The target was an EVE domain-containing protein from Sphingomonas, possibly a single domain of the full protein.

Target sequence: MAYWFLRSEPEVYGWDHLVKDKVTEWDGIRNYTARNFLKDMQVGDRAILYHSNTEKACAGVMEITRTWQPDGEKGDWASVQVKPVAPLEHHVTLAEMKAEPRLAKIEVLRQSRLSVTPVRDDEWKVLMEMAKG

Starting sequence of the 91-residue minibinder: QKELSDDKYYMLMNMSDFVMDKFLVEYDVDEVEDFYDKIKKKVKKNRTEKSVEKFFDDIIEKMDKVGKEKKLENYEKFINEMKEVRKKINQ

In silico complex, binder last:
């Protein structure tokens, strides 16, 4: 099982939209590195949905329900299917993540323009601890 | 005006994002990040060569203005990197 960090603007598509939809195609990714991460995902992988822009905080845990397929008519782009698993009790903020030494090397802090990044097992555990309160 | 191909457009935007990532990691300037996101959404809707040129001119100008105002150390190397990406519009 691998862990991922998926970024989205909550006004465009956030946790509430995902809960209402029950399942969605995570599409529209047009960055080569993020696309490669999408192609590495497997069914049962878990991801944090991070709300960018106004909230700048982790909102919930998602699960990958289908591996990648082509996204769009042209180019070598990818999309995956996801479903909501559970909201976070505490929305861990970007500021809190930056202040946590155990997350110093987390990929999302090092490549802030990527909407899809990997999370190591130890980093996931830290994030889940922080989300409890 | 003729739109850039999808491949060309995304190549340029990916290269631009890579430069911007390094800039924002180094300086953490929200003003530049917010501006970049705004103009990127605008250019996505109109991908002509002239619109993409304006996108690069605007972000280069913004990075330079903020770099001077906030006295950011060695910010000019990122300006130069962005200018190199801009040159690829016509290649």
């Amino acid at each position: 099982m691998a862990y991922w960090f998926l970024r989205s603007e909550p006004e465009v598509y956030g946790w509430d939209h995902l809960v209402k939809d029950k399942v969605t195609e995570w599409d529209g990714i047009r960055n080569y590195t993020a696309r490669n991460f999408l192609k590495d995902m497997q069914v049962g992988d878990r991801a944090i949905l991070y709300h960018s822009n106004t909230e700048k905080a982790c909102a919930g845990v998602m699960e990958i329900t289908r591996t990648w397929q082509p996204d769009g008519e042209k180019g070598d782009w990818a999309s995956v299917q996801v479903k909501p698993v559970a909201p976070l009790e505490h929305h861990v903020t970007l500021a809190e993540m930056k202040a946590e030494p155990r997350l110093a090397k987390i990929e999302v802090l090092r490549q802030s323009r990527l909407s899809v990044t990997p999370v190591r097992d130890d980093e996931w555990k830290v994030l889940m601890e922080m989300a409890k309160g | 005006q003729k739109e850039l191909s999808d491949d060309k457009y995304y190549m340029l935007m990916n290269m631009s994002d890579f430069v911007m990532d390094k800039f924002l990691v180094e300086y953490d300037v929200d003003e530049v990040e917010d501006f970049y996101d705004k103009i990127k959404k605008k250019v996505k809707k109109n991908r002509t060569e002239k619109s993409v040129e304006k996108f690069f001119d605007d972000i280069i100008e913004k990075m330079d203005k903020v770099g001077k105002e906030k006295k950011l150390e060695n910010y000019e190397k990122f300006i130069n990197e962005m200018k190199e990406v801009r040159k690829k519009i016509n290649q």

The site comprised target residues R30 to Y32 with W77, the stretch from R110 to R113, and the charged residues E9 and K98. The binder met it mainly through helices 1 and 2. All structures and outcomes were computed, and none was confirmed by experiment. Each step mutated the best design so far, termed the reference, and was compared with it.

Step 1 introduced D7E in helix 1, where D7 grazed target Y32. The predicted consequence for complex formation was negligible, and the reference was retained. The longer E7 still only brushed Y32, and a new salt bridge between binder D34 and target K56 brought no evident benefit.

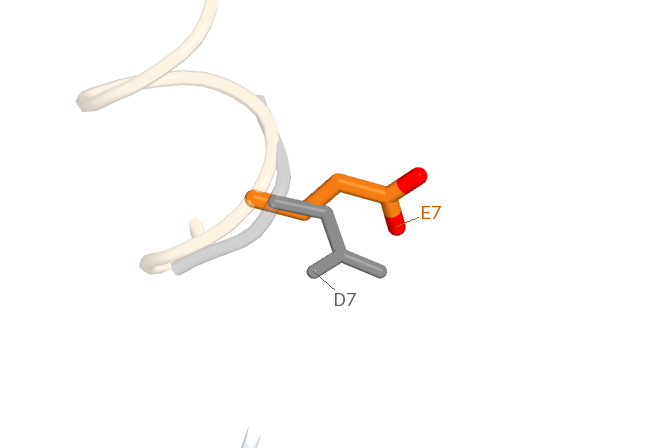
D7E, with the old side chain gray and the new one orange; target residues, blue in other close-ups, were too distant to draw. Each close-up shows one of several predicted models, with close polar atoms joined by dashes; only those that persist from model to model count as bonds in the text.

Step 2 combined D21T in helix 1 with E33I and K41L in helix 2. D21 had rested against target Q111 and R113 and hydrogen-bonded to S112 and the backbone of S112 and R113, while E33 and K41 formed salt bridges with target R113 and E9, respectively. The variant lost much of its predicted affinity and was discarded. It could not be placed reliably on the target, probably because uncharged side chains could not sustain this polar network, although no single mutation could be blamed.

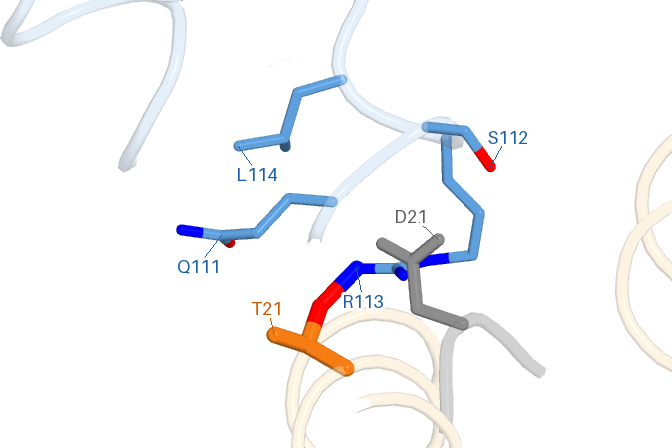
D21T beside target Q111, S112, R113 and L114.

Step 3 made D6S in helix 1, where D6 lightly touched target K74. Binding was expected to be neither stronger nor weaker, so the reference stood. S6 had no lasting contact, suggesting that the original one mattered little.

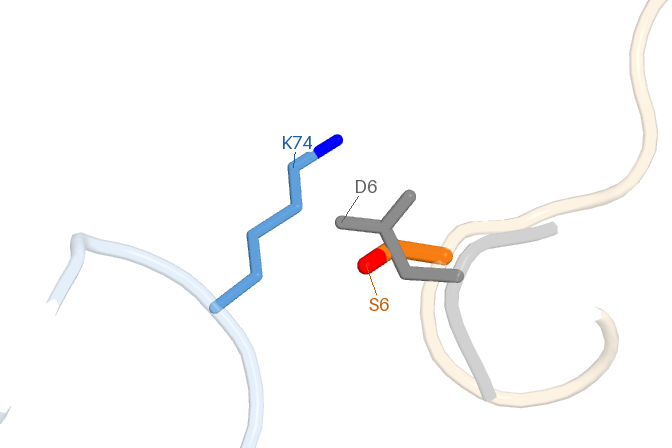
D6S beside target K74.

Step 4 joined D7E, at the fringe of target Y32, to K50E in helix 3 and I89V in helix 4, neither position having a steady target contact. The computed verdict was a roughly equivalent binder, which was not adopted. Contacts at these positions were unchanged, consistent with their peripheral roles.

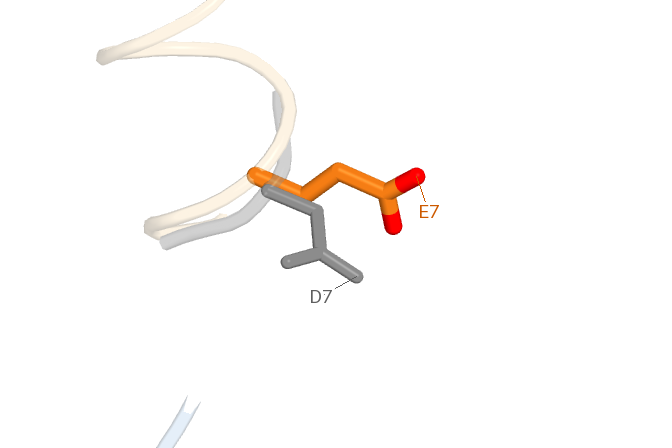
D7E, with no target residue near enough to draw.

Step 5 introduced M15I at a helix 1 position that did not engage the target. It made little difference to modelled complex formation and was not kept. I15 also lacked a stable contact, which probably explained why this hydrophobic exchange was tolerated.

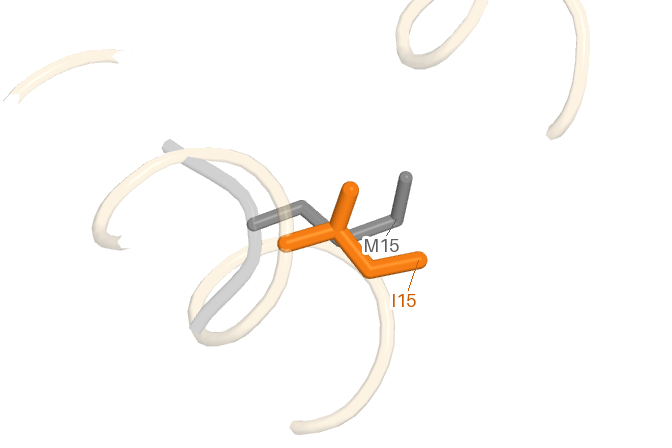
M15I, with no target residue in drawing range.

Step 6 combined D21L and L24W in helix 1 with D37W in helix 2. D21 had held the target's Q111 to R113 loop, L24 had grazed R113, and D37 had formed a salt bridge with it. Predicted affinity fell sharply, and the variant was dropped. No credible binding arrangement emerged. Exchanging two carboxylates for hydrophobic groups and adding bulk near an arginine were plausible causes.

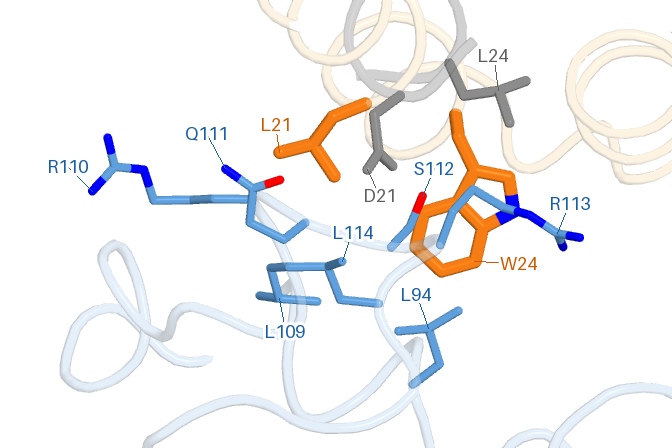
D21L and L24W with target L94 and L109 to L114.

Step 7 made N14E in helix 1. N14 had lain against target N31 and Y32, hydrogen-bonding to N31 and the backbone of R30 and Y32. The predicted effect was stronger binding, and the variant became the reference. E14 kept the packing but now hydrogen-bonded to T33 and the backbone of Y32 and T33, while binder D7 gained a hydrogen bond to Y32. These two target residues began a helix, where free backbone NH groups probably suited a negatively charged acceptor.

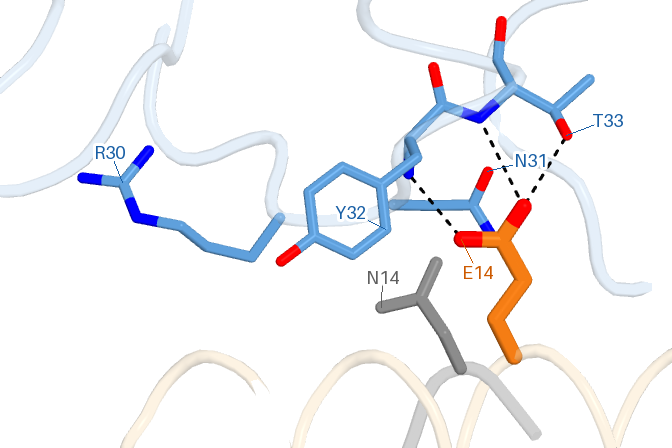
N14E with target R30, N31, Y32 and T33.

Step 8 introduced D7Q, Y10F and D21K in helix 1. D7 had hydrogen-bonded to target Y32, Y10 had leaned on target R30 and W77, and D21 had gripped the loop around target S112. The computed verdict was a severely impaired binder, which was set aside. The complex could not be modelled with confidence. A lysine beside target R113, unable to accept hydrogen bonds, was a likely contributor, though it was not tested alone.

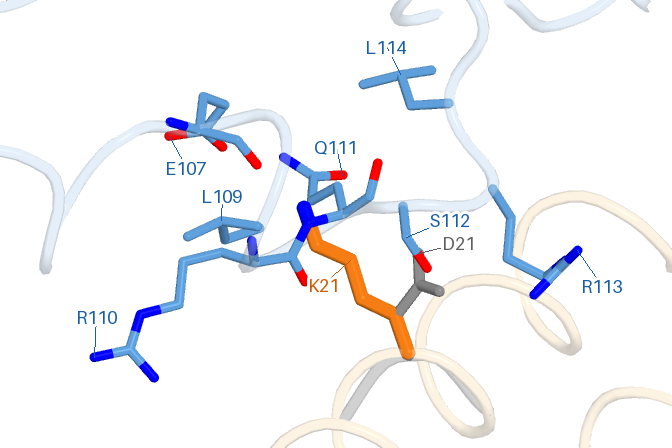
D21K laid onto the earlier design's pose, with target E107 and L109 to L114.

Step 9 combined V29S in the loop before helix 2, D30E in that helix and S51A in helix 3. None of the original residues touched the target consistently. The predicted consequence for complex formation was a gain, and all three were carried forward. The new residues also lacked steady contacts, but binder E33 now packed against target R113. A subtle repositioning of helix 2 was possible, but the credit could not be divided.

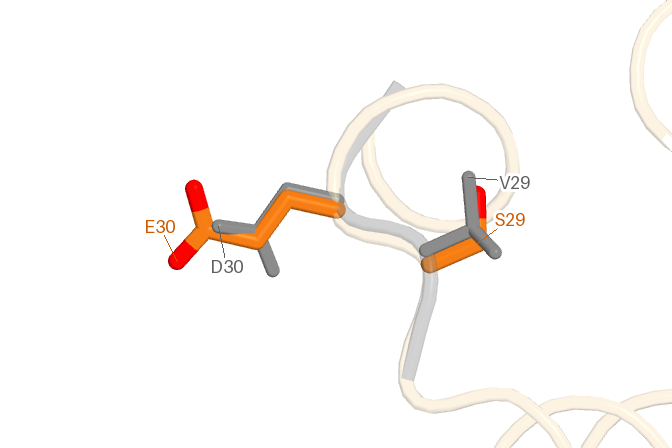
D30E and V29S, with no target residue close enough to show.

Step 10 made D17Y in helix 1, D28Y in the following loop and K41N in helix 2. D17 had lain against target R113, while D28 and K41 had paired with target K98 and E9. The variant suffered a large loss of predicted affinity and was rejected. Its placement was uncertain, perhaps because two salt bridges were removed while a bulky ring was added near R113.

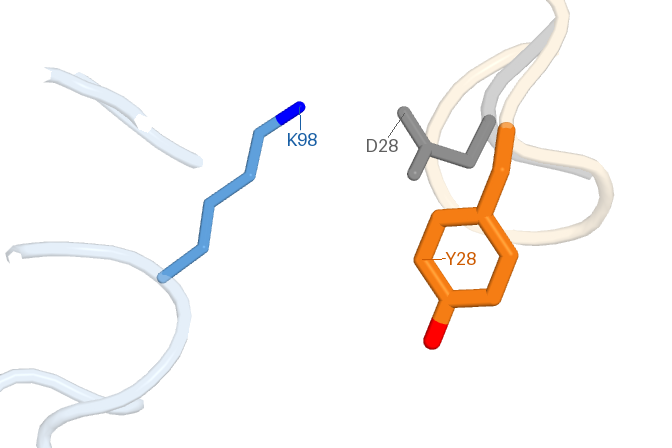
D28Y superimposed on the earlier design's pose, with target K98.

Step 11 introduced E14T, D17Y and V25E along helix 1. E14 had engaged target N31 to T33, D17 had contacted target R113, and V25 had rested on target R110. Binding was expected to be far weaker, leaving the reference unchanged. No dependable complex was obtained. Threonine may have lacked the reach and charge of glutamate, but either accompanying mutation could also have disturbed packing.

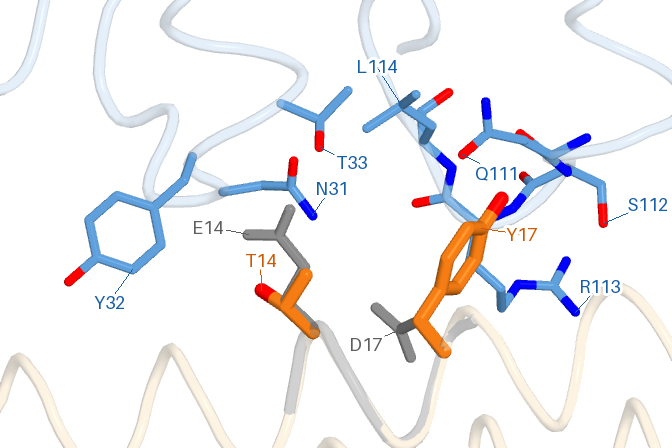
E14T and D17Y laid onto the earlier design's pose, with target N31 to T33 and Q111 to L114.

Step 12 combined Y10R, E14Q and D37S. Y10 had packed against target R30 and W77, E14 had bonded to target Y32 and T33, and D37 had paired with target R113. By prediction this was a greatly impaired binder, and it was not retained. Its position on the target was unresolved. Each mutation made the binder more positive, which plausibly disfavored a site rich in arginine.

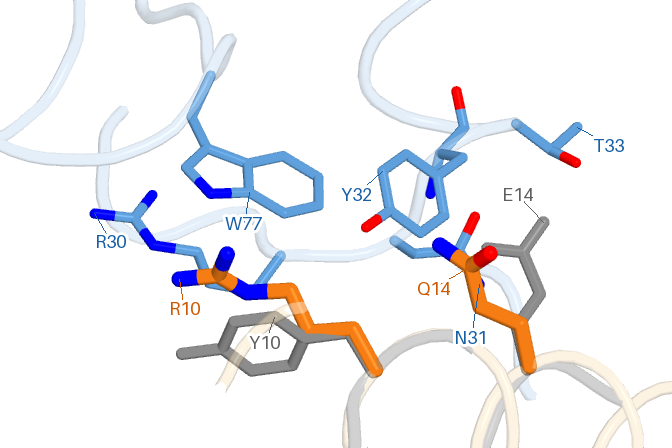
E14Q and Y10R superimposed on the earlier design's pose, with target R30 to T33 and W77.

Step 13 joined the reversions E14N and E30D to the loop mutation R47Q. Of the old residues, only E14 had steady contacts, with target N31 to T33. The modelled consequence for complex formation was a loss, so the reference stood. N14 resumed its original bonds and D30 formed a salt bridge with target K56, but binder E33 no longer packed against target R113. The new bridge apparently did not compensate for the interactions given up.

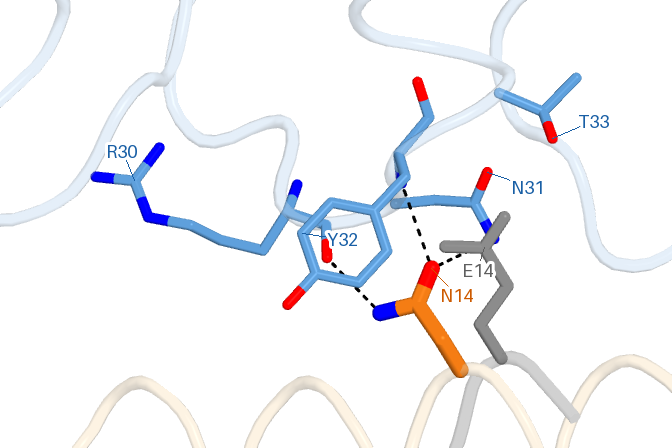
E14N with target R30, N31, Y32 and T33.

Step 14 repeated E14N and E30D, now with F78Y in helix 4. E14 had bonded to target Y32 and T33, whereas E30 and F78 had no regular target partner. This variant lost predicted affinity and was discarded. Y78 made no steady contact, and the other changes matched step 13, implicating the shared reversions.

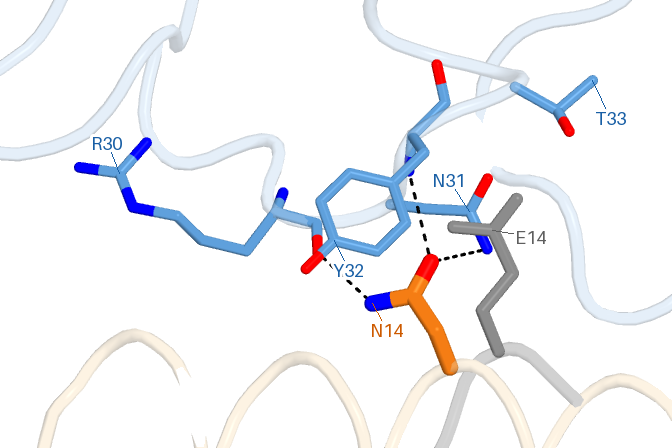
E14N beside target R30 to T33.

Step 15 made F18K in helix 1, where F18 had no persistent target contact. The expected effect was stronger binding, and the variant became the reference. K18 only grazed target T33, so the contacts did not explain the gain.

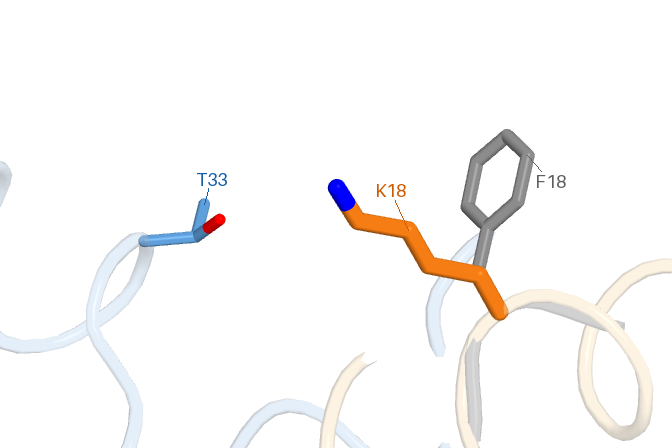
F18K beside target T33.

Step 16 introduced E14N alone, replacing the glutamate bonded to target Y32 and T33. The computed verdict was an impaired binder, and E14 was kept. N14 returned to its bonds with target N31 and the backbone of R30 and Y32. Binder M20 gained packing against target R113, but binder Y10 lost its contact with Y32, and binder D21 its salt bridge with R113. This isolated reversion supported the inference that glutamate better suited the start of the target helix.

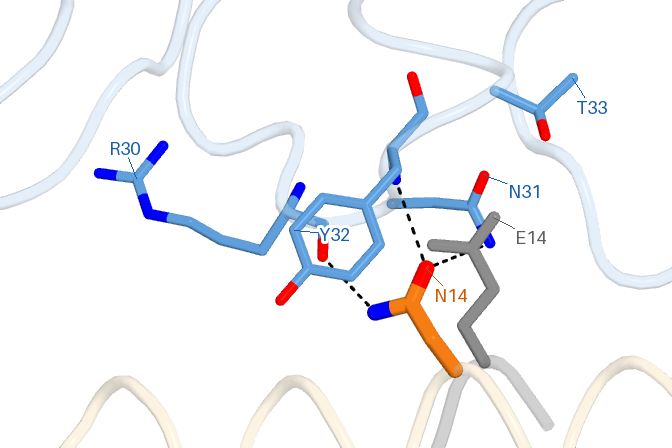
E14N alongside target R30, N31, Y32 and T33.

The best design overall came from step 15. It carried N14E, F18K, V29S, D30E and S51A, had a confidently modelled interface, and was predicted to bind far better than the starting design.

Final sequence: QKELSDDKYYMLMEMSDKVMDKFLVEYDSEEVEDFYDKIKKKVKKNRTEKAVEKFFDDIIEKMDKVGKEKKLENYEKFINEMKEVRKKINQ

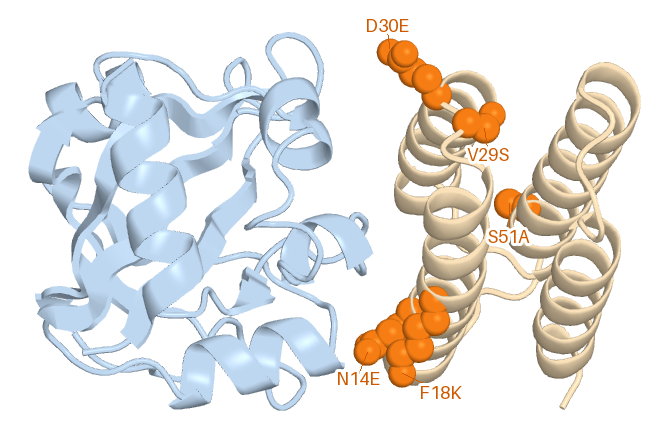
The whole final complex, with the target pale blue, the binder pale orange and side chains that differ from the start as orange spheres.

The predictions favored a largely acidic binding face. The clearest preference was for glutamate over asparagine at binder position 14, bonding to target Y32 and T33. D21 hydrogen-bonded to the target loop at S112 and R113, and binder D17, E33, Y36 and D37 joined it around that arginine. The aromatic Y10 covered target R30, Y32 and W77, and the small hydrophobic V25 met target R110. In the final model, binder D28, E30 and K41 paired with target K98, K56 and E9, respectively. Lysine was favored over phenylalanine at position 18, as were S29, E30 and A51 as a set, whereas the mutations D6S, D7E, M15I, K50E and I89V mattered little. The predictions argued against replacing interface carboxylates with hydrophobic, bulky or positive side chains, notably at D21, although every large loss involved three simultaneous mutations and could not be assigned to one position.